Interviewer: The target is antibiotic biosynthesis monooxygenase from Pseudomonas alcaligenes. What chemical problem does this site pose?

Designer: It sets a strand beside a helical surface, mixing greasy leucines with charged and polar side chains. A binder has to cover the nonpolar parts while leaving any polar groups it buries with hydrogen-bond partners. Every structure and effect on binding here is a computed estimate, presumably reasonable but never measured.

Interviewer: The target sequence is: MPQAIVGLVSCQAMRNQAATLEQRLVELQQRILTDAACQGCELLRQGEVWQLRGLWVSRQALEANLRLPHLQEMLGRLLGEGLVQRLELYQEASGFSRSSGG

The starting binder, a nanobody, is: QVQLVESGGGLVQAGGSLRLSCAASERNSILISMGWFRQAPGKEREFVAAINLFTGSTDYADSVKGRFTISRDNNKNTISLQMNSLKPEDTAVYYCAALTTNSSFRDEKADFHWGQGTQVTVSS

Predicted starting complex, target first:
Amino acid sequence: MPQAIVGLVSCQAMRNQAATLEQRLVELQQRILTDAACQGCELLRQGEVWQLRGLWVSRQALEANLRLPHLQEMLGRLLGEGLVQRLELYQEASGFSRSSGG
Amino acid sequence: QVQLVESGGGLVQAGGSLRLSCAASERNSILISMGWFRQAPGKEREFVAAINLFTGSTDYADSVKGRFTISRDNNKNTISLQMNSLKPEDTAVYYCAALTTNSSFRDEKADFHWGQGTQVTVSS
């Protein structure tokens, strides 16, 4: 019984890289939204911290998306182009569909 | 919580080879990089090798460059360390380590997740 999963890309921009980082995160968001298993993906900013929050039909769907070559290339460029001071990826069971009811 | 399970340690003659493996499992965090440290008796734990799970980029300590190769399995959170041309100085407990952030394996303040370690003994 699959449960909906929140996937999070959390980034703190390197000095003077906020605009470039934002452009890359918008590109990543648009690519993620093309996956039928993604139920929504929002990009949030607080200061120099950006969060890309995706809602996925299952953990397996999120993990399959992360293994796609173009996703690996996009994430690898974030790391290799020096855009982020700090990057973290994580996933957790959604509070939207089940944890609010339980 | 990240759990790391090492395998492949043992006793080998100088000049020989061993292959270590480390399998990771995680609940909420997604691993960014994995690698190896080692600790010989009476010495501080030292960095050996690391690989970024997204870029494939590798980093090696100078003492093992050209002799050790780190690699990853694209379909699993599993890495291997191929250790060739082993020397008695390579004798140590080898620890698998993992990061859930983009910190460097050379950063002493990084929040590493650690395995239990596997003994490698190189006799002369």
């Amino acid at each position: 019984m699959p449960q909906a999963i929140v996937g999070l890309v959390s980034c703190q921009a390197m000095r003077n890289q906020a605009a470039t980082l934002e452009q890359r995160l918008v590109e990543l968001q648009q690519r993620i939204l093309t996956d039928a298993a993604c139920q929504g993906c929002e990009l949030l900013r607080q200061g120099e911290v950006w969060q890309l929050r995706g809602l996925w039909v299952s953990r397996q769907a999120l993990e399959a998306n992360l293994r796609l070559p173009h996703l690996q290339e996009m994430l690898g460029r974030l790391l290799g182009e020096g855009l982020v001071q700090r990057l973290e990826l994580y996933q957790e069971a959604s509070g939207f569909s089940r944890s609010s009811g339980g | 919580q990240v759990q790391l399970v090492e395998s492949g340690g043992g006793l080998v003659q100088a000049g020989g080879s061993l292959r270590l493996s480390c399998a990771a499992s995680e609940r909420n965090s997604i691993l960014i990089s994995m690698g190896w440290f080692r600790q010989a008796p009476g010495k501080e734990r030292e960095f050996v090798a690391a690989i970024n799970l997204f870029t494939g980029s590798t980093d090696y300590a100078d003492s093992v460059k050209g002799r050790f190769t780190i690699s990853r399995d694209n379909n699993k959170n599993t890495i291997s360390l191929q250790m060739n041309s082993l020397k008695p100085e390579d004798t140590a407990v080898y620890y698998c380590a993992a990061l859930t952030t983009n910190s460097s394996f050379r950063d002493e303040k990084a929040d590493f997740h650690w395995g239990q370690g596997t003994q490698v003994t190189v006799s002369s």

How does it sit?

Designer: Numbering runs sequentially along each chain, with no antibody scheme. The binder's CDR1 and CDR3 loops lie along the target strand around L87 and L89, pairing with its backbone through binder residues N28, I30 and N102. CDR2 rests against the helical target residues Q72, L75, G76 and L79. Substitutions are always in the binder, and each variant is compared with the parent, the best design up to that point.

Interviewer: Take F54Y, in CDR2. The phenylalanine lies against the target's Q72, L75 and L89. What does adding a hydroxyl do?

Designer: It gives a poorer predicted binder. No reliable pose emerges, so I can't describe the tyrosine's contacts. The hydroxyl may be hard to accommodate beside leucines, which offer it no side-chain hydrogen bond.

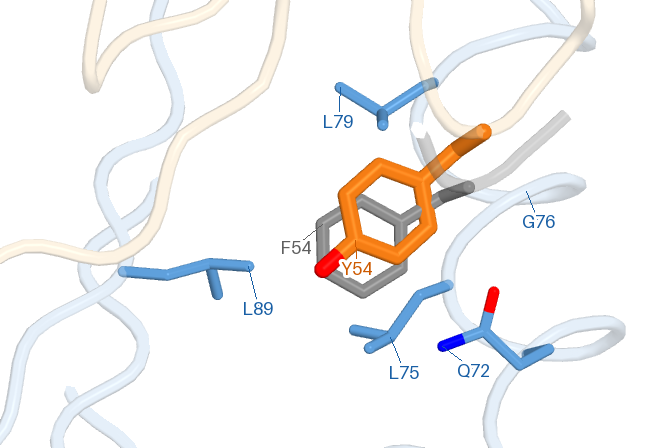
F54Y near target residues Q72, L75, G76, L79 and L89, with the old side chain in gray, the new one in orange and the target's residues in blue. Here and below, any dashes link polar atoms that lie close in one sampled model; a bond that most other predictions lack is treated as absent in the text.

Interviewer: What about F54Y+N102T? Besides those phenylalanine contacts, N102 in CDR3 touches the target's L79, R86 and L87, and hydrogen-bonds to the L87 backbone through both its side chain and its main chain.

Designer: This variant is also a poorer predicted binder, with an uncertain pose. Threonine is shorter and branched, and might miss the asparagine's side-chain bond. But F54Y is unfavorable alone, so the threonine's own effect is unclear.

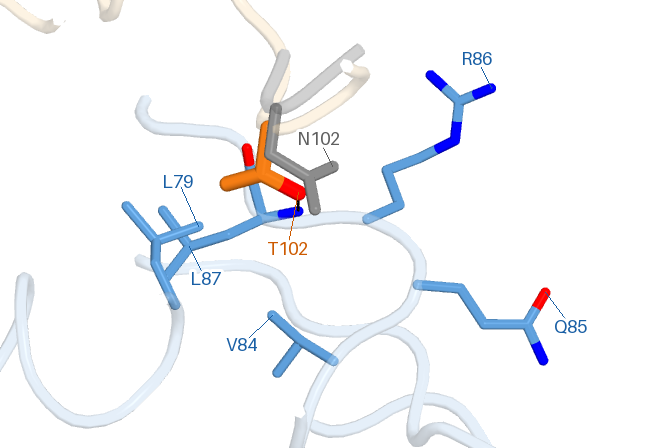
N102T with target residues L79, V84, Q85, R86 and L87.

Interviewer: In CDR1, I30 contacts the target's L66, L89, Y90 and Q91, and pairs with the L89 backbone. How does I30K fare?

Designer: The lysine version is a poorer predicted binder and has no dependable placement. Presumably, putting a charge among those leucines costs hydration that nothing repays.

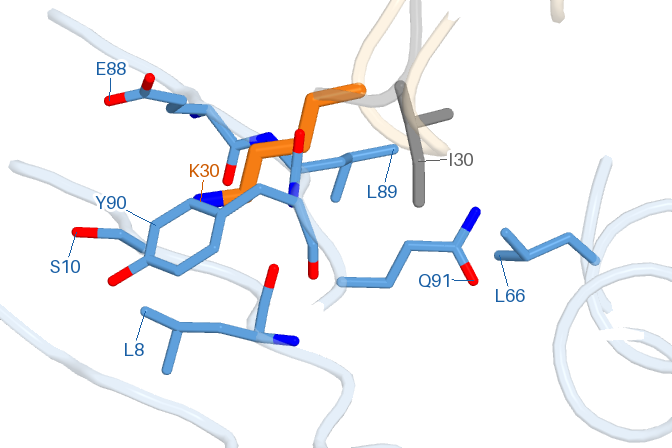
I30K, laid onto the parent's pose, with target residues including L66, L89, Y90 and Q91.

Interviewer: Its neighbor S29 only grazes the target's L89 and Y90. What happens with S29Y?

Designer: That is a better predicted binder, and it becomes the parent. The new tyrosine rests against target Y90, and the binder's N28 now touches Y90 too. A ring probably covers surface that serine is too small to reach.

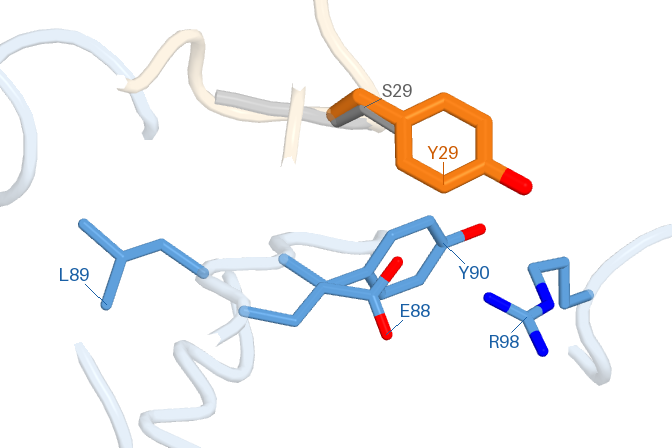
S29Y with target residues E88, L89, Y90 and R98.

Interviewer: Consider N102D. The asparagine sits against the target's L79, R86 and L87 and bonds to the L87 backbone. Does an acid of the same shape serve?

Designer: The result is a much poorer predicted binder, without a trustworthy pose. An acid near R86 might look attractive, but aspartate lacks the amide group that donates hydrogen bonds. If asparagine donates to a backbone carbonyl, aspartate would confront that oxygen with a negative charge.

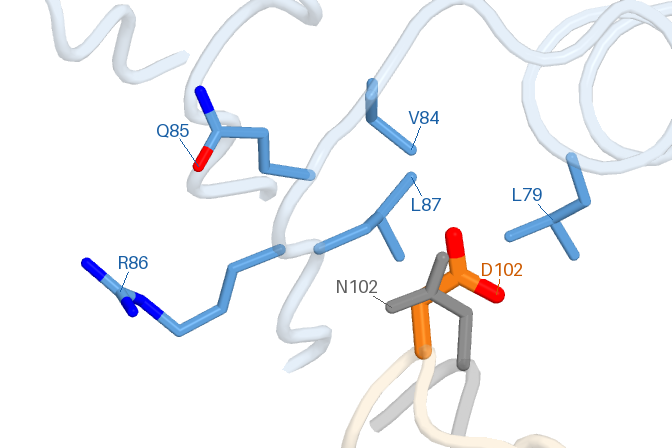
N102D with target residues L79, V84, Q85, R86 and L87.

Interviewer: And L31P+F54M? L31 in CDR1 has no consistent contact with the target, while F54 meets its Q72, L75 and L89.

Designer: Together they make a better predicted binder, and both carry forward. M54 contacts target L75 and L89, while P31 still has no lasting contact. The binder's I32 picks up packing against target L87, and N102 loses its main-chain pairing with that residue. Flexible methionine may fit the leucines well, or proline may steady the loop. Neither substitution appears alone, so I can't divide the credit.

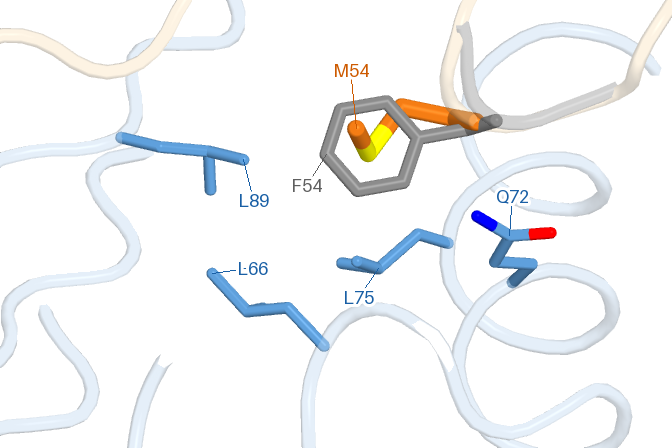
F54M with target residues L66, Q72, L75 and L89.

Interviewer: In this parent, N28 touches the target's Y90 and bonds to the Q91 backbone through both main chain and side chain. What does N28S do?

Designer: It yields a poorer predicted binder. Serine retains the Y90 contact and the main-chain pairing, but the side-chain bond to Q91 disappears. It is probably too short to reach.

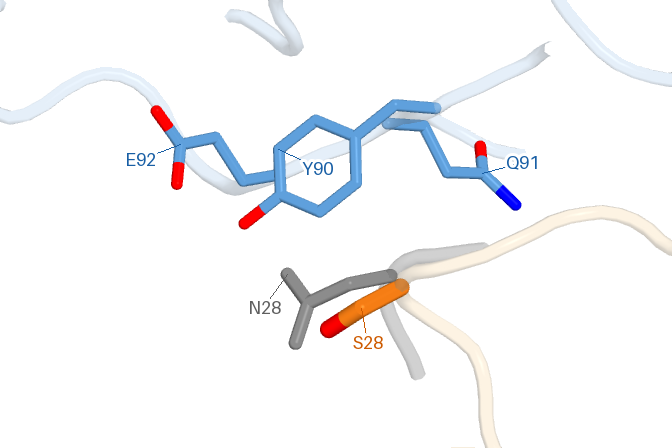
N28S with target residues Y90, Q91 and E92.

Interviewer: Suppose both positions take charges, N28R+Y29D. N28 has those same contacts, and Y29 now lies against the target's E88 and Y90.

Designer: That pair is a far poorer predicted binder, and its placement is unresolved. Aspartate could be repelled by E88, and arginine may not reproduce the asparagine's short bond to the strand. Either or both could be responsible.

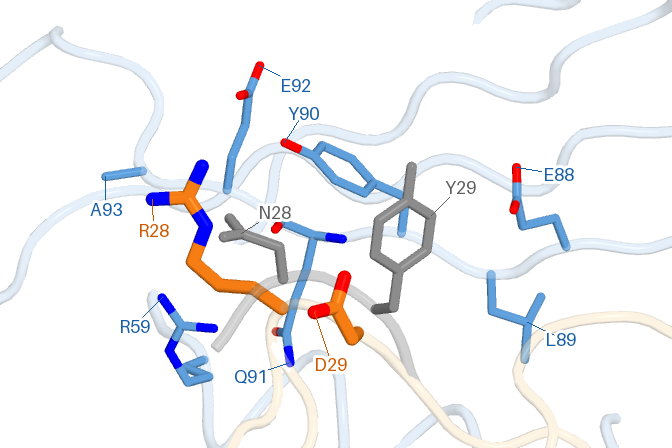
N28R+Y29D, laid onto the parent's pose, with target residues including E88, Y90, Q91 and E92.

Interviewer: Over in CDR2, N52 just brushes the target's L79, and T55 sits on its G76. How does N52I+T55Q compare?

Designer: It comes out as a poorer predicted binder. I52 still hardly reaches L79. Q55 keeps the G76 contact and adds a hydrogen bond to its backbone, but the binder's I30 loses touch with target L66. The new bond may come at the price of a shifted fit, though I can't assign that to either substitution.

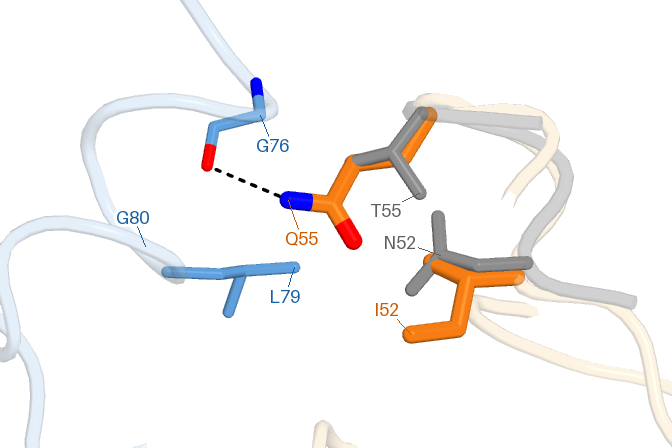
N52I+T55Q with target residues G76, L79 and G80.

Interviewer: What of T100D+T101P in CDR3? T100 skims the target's L87, E88 and L89, and T101 leans on its R86.

Designer: A much poorer predicted binder results, with no convincing pose. The aspartate would bring a negative charge near E88, while proline removes a backbone NH and restricts the loop just before N102. Both explanations are plausible, and this variant doesn't separate them.

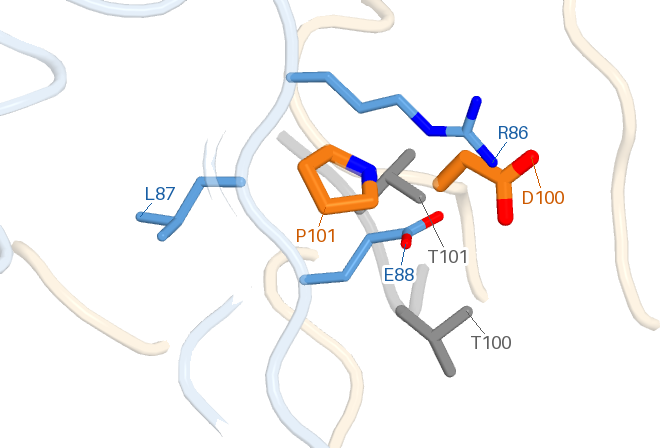
T100D+T101P with target residues R86, L87 and E88.

Interviewer: I30 currently contacts the target's L66, L89 and Q91, still pairing with the L89 backbone. What about a larger hydrophobe, I30F?

Designer: Phenylalanine makes this a far poorer predicted binder, and no pose is well supported. Taken with the lysine result, that suggests the position needs both nonpolar character and a compact shape. A rigid ring could push the paired backbones apart.

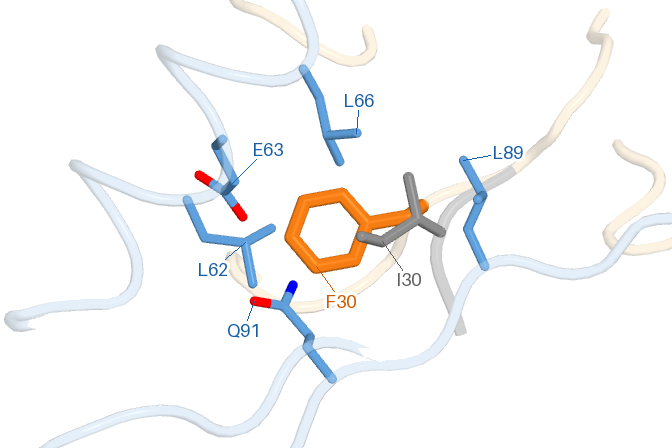
I30F, laid onto the parent's pose, with target residues L62, E63, L66, L89 and Q91.

Interviewer: N102 still touches the target's L79, R86 and L87, with its side chain bonded to the L87 backbone. How does N102W do?

Designer: It is a much poorer predicted binder whose position on the target is uncertain. Tryptophan can donate a hydrogen bond, but its bulky rings probably can't put that donor where the small amide sits.

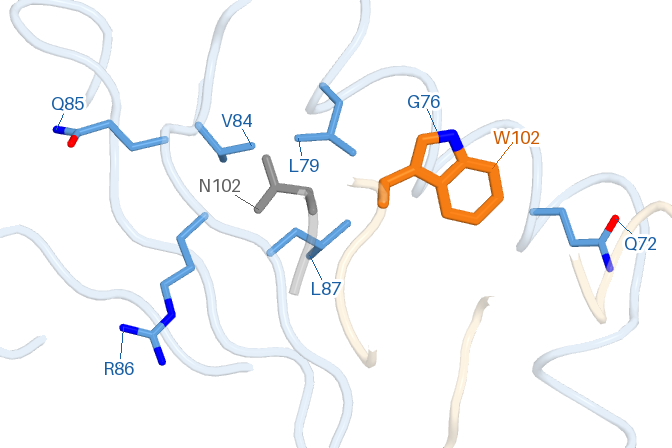
N102W with target residues including L79, V84, Q85, R86 and L87.

Interviewer: Y29 rests on the target's E88 and Y90. What follows from Y29Q?

Designer: The variant is a far poorer predicted binder. Glutamine still touches Y90, but the E88 contact goes, as does the contact between the binder's N28 and Y90. A flexible polar chain may support this stretch less well than a ring, although those small changes don't fully explain so large a drop.

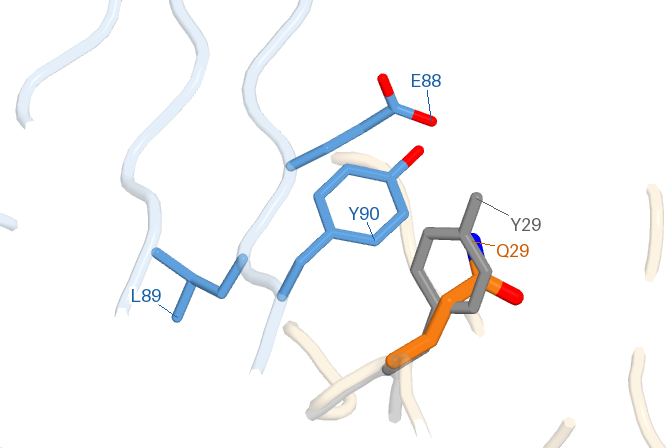
Y29Q with target residues E88, L89 and Y90.

Interviewer: And Y29P, replacing that same tyrosine against the target's E88 and Y90?

Designer: Here we get a far better predicted binder, which becomes the parent. Proline packs against Y90 without the E88 contact. The binder's N28 gives up its Y90 contact and its main-chain pairing with target Q91, while the backbone of binder R27 gains a bond to Q91. Since glutamine also loses the E88 and N28 packing, those losses alone can't decide the outcome. I infer that proline offers Y90 a nonpolar ring while holding the loop in a suitable shape.

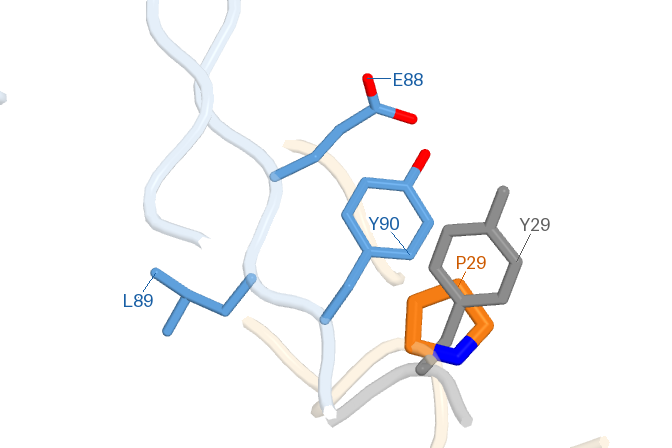
Y29P with target residues E88, L89 and Y90.

Interviewer: M54 now nestles among the target's L75, L79 and L89. What does M54K do?

Designer: It produces a much poorer predicted binder. Lysine makes only glancing contact with target Q72, L75 and L89. Its length resembles methionine's, but its charged tip likely favors water over the leucines. That fits the unfavorable hydroxyl of F54Y.

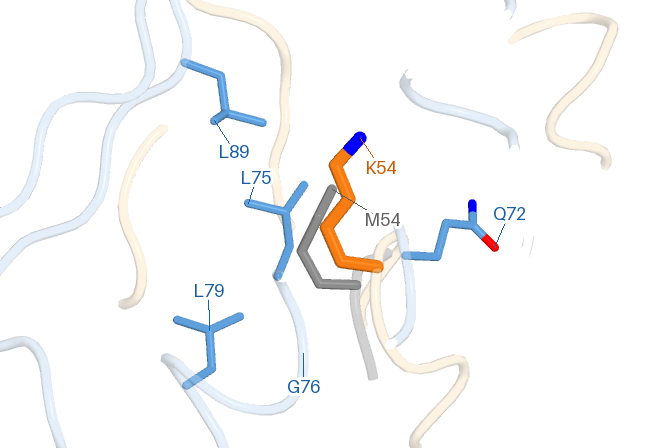
M54K with target residues Q72, L75, G76, L79 and L89.

Interviewer: In this parent, N102 contacts the target's L79 and R86 and bonds to the backbone of its Q85 and L87. How about N102L?

Designer: Leucine gives a poorer predicted binder. It fits against L79, R86 and L87, but the hydrogen bonds are gone. Similar size seems to preserve the packing without replacing what the amide supplies.

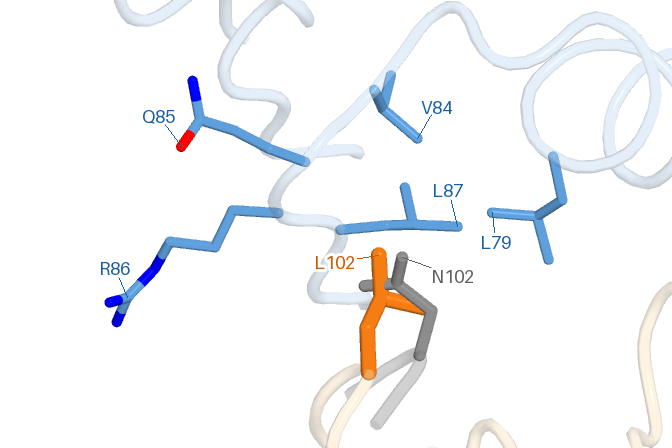
N102L with target residues L79, V84, Q85, R86 and L87.

Interviewer: Which design is best overall?

Designer: The one carrying S29P+L31P+F54M. It is a far better predicted binder than the start, and its modelled interface is confident.

Its sequence is: QVQLVESGGGLVQAGGSLRLSCAASERNPIPISMGWFRQAPGKEREFVAAINLMTGSTDYADSVKGRFTISRDNNKNTISLQMNSLKPEDTAVYYCAALTTNSSFRDEKADFHWGQGTQVTVSS

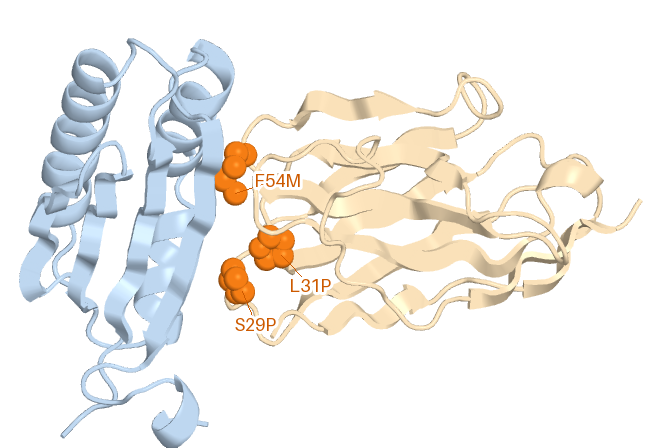
The final complex, with the target in pale blue, the binder in pale orange and the side chains that differ from the start as orange spheres.

Interviewer: So what does this target want from a binder?

Designer: The predictions favor nonpolar packing flanked by well-placed hydrogen bonds to the strand. In CDR1, that means proline at 29 against target Y90, compact I30 packing on and pairing with target L89, and I32 covering target L87 and L89. In CDR2, they favor a nonpolar residue at 54 among target L75, L79 and L89, with methionine supported only in combination with P31.

They favor asparagine at both 28 and 102, the former bonding to target Q91 and E92, the latter to the backbone of target Q85 and L87. Around this core, binder R27 forms a salt bridge with target E63, and framework residues N74 and N75 meet target Q72 and R67, though no variant tests those contacts.

The predictions disfavor lysine at 30 or 54, tyrosine at 54, phenylalanine at 30, glutamine at 29, serine at 28, and an acid or a hydrophobe in place of the amide at 102.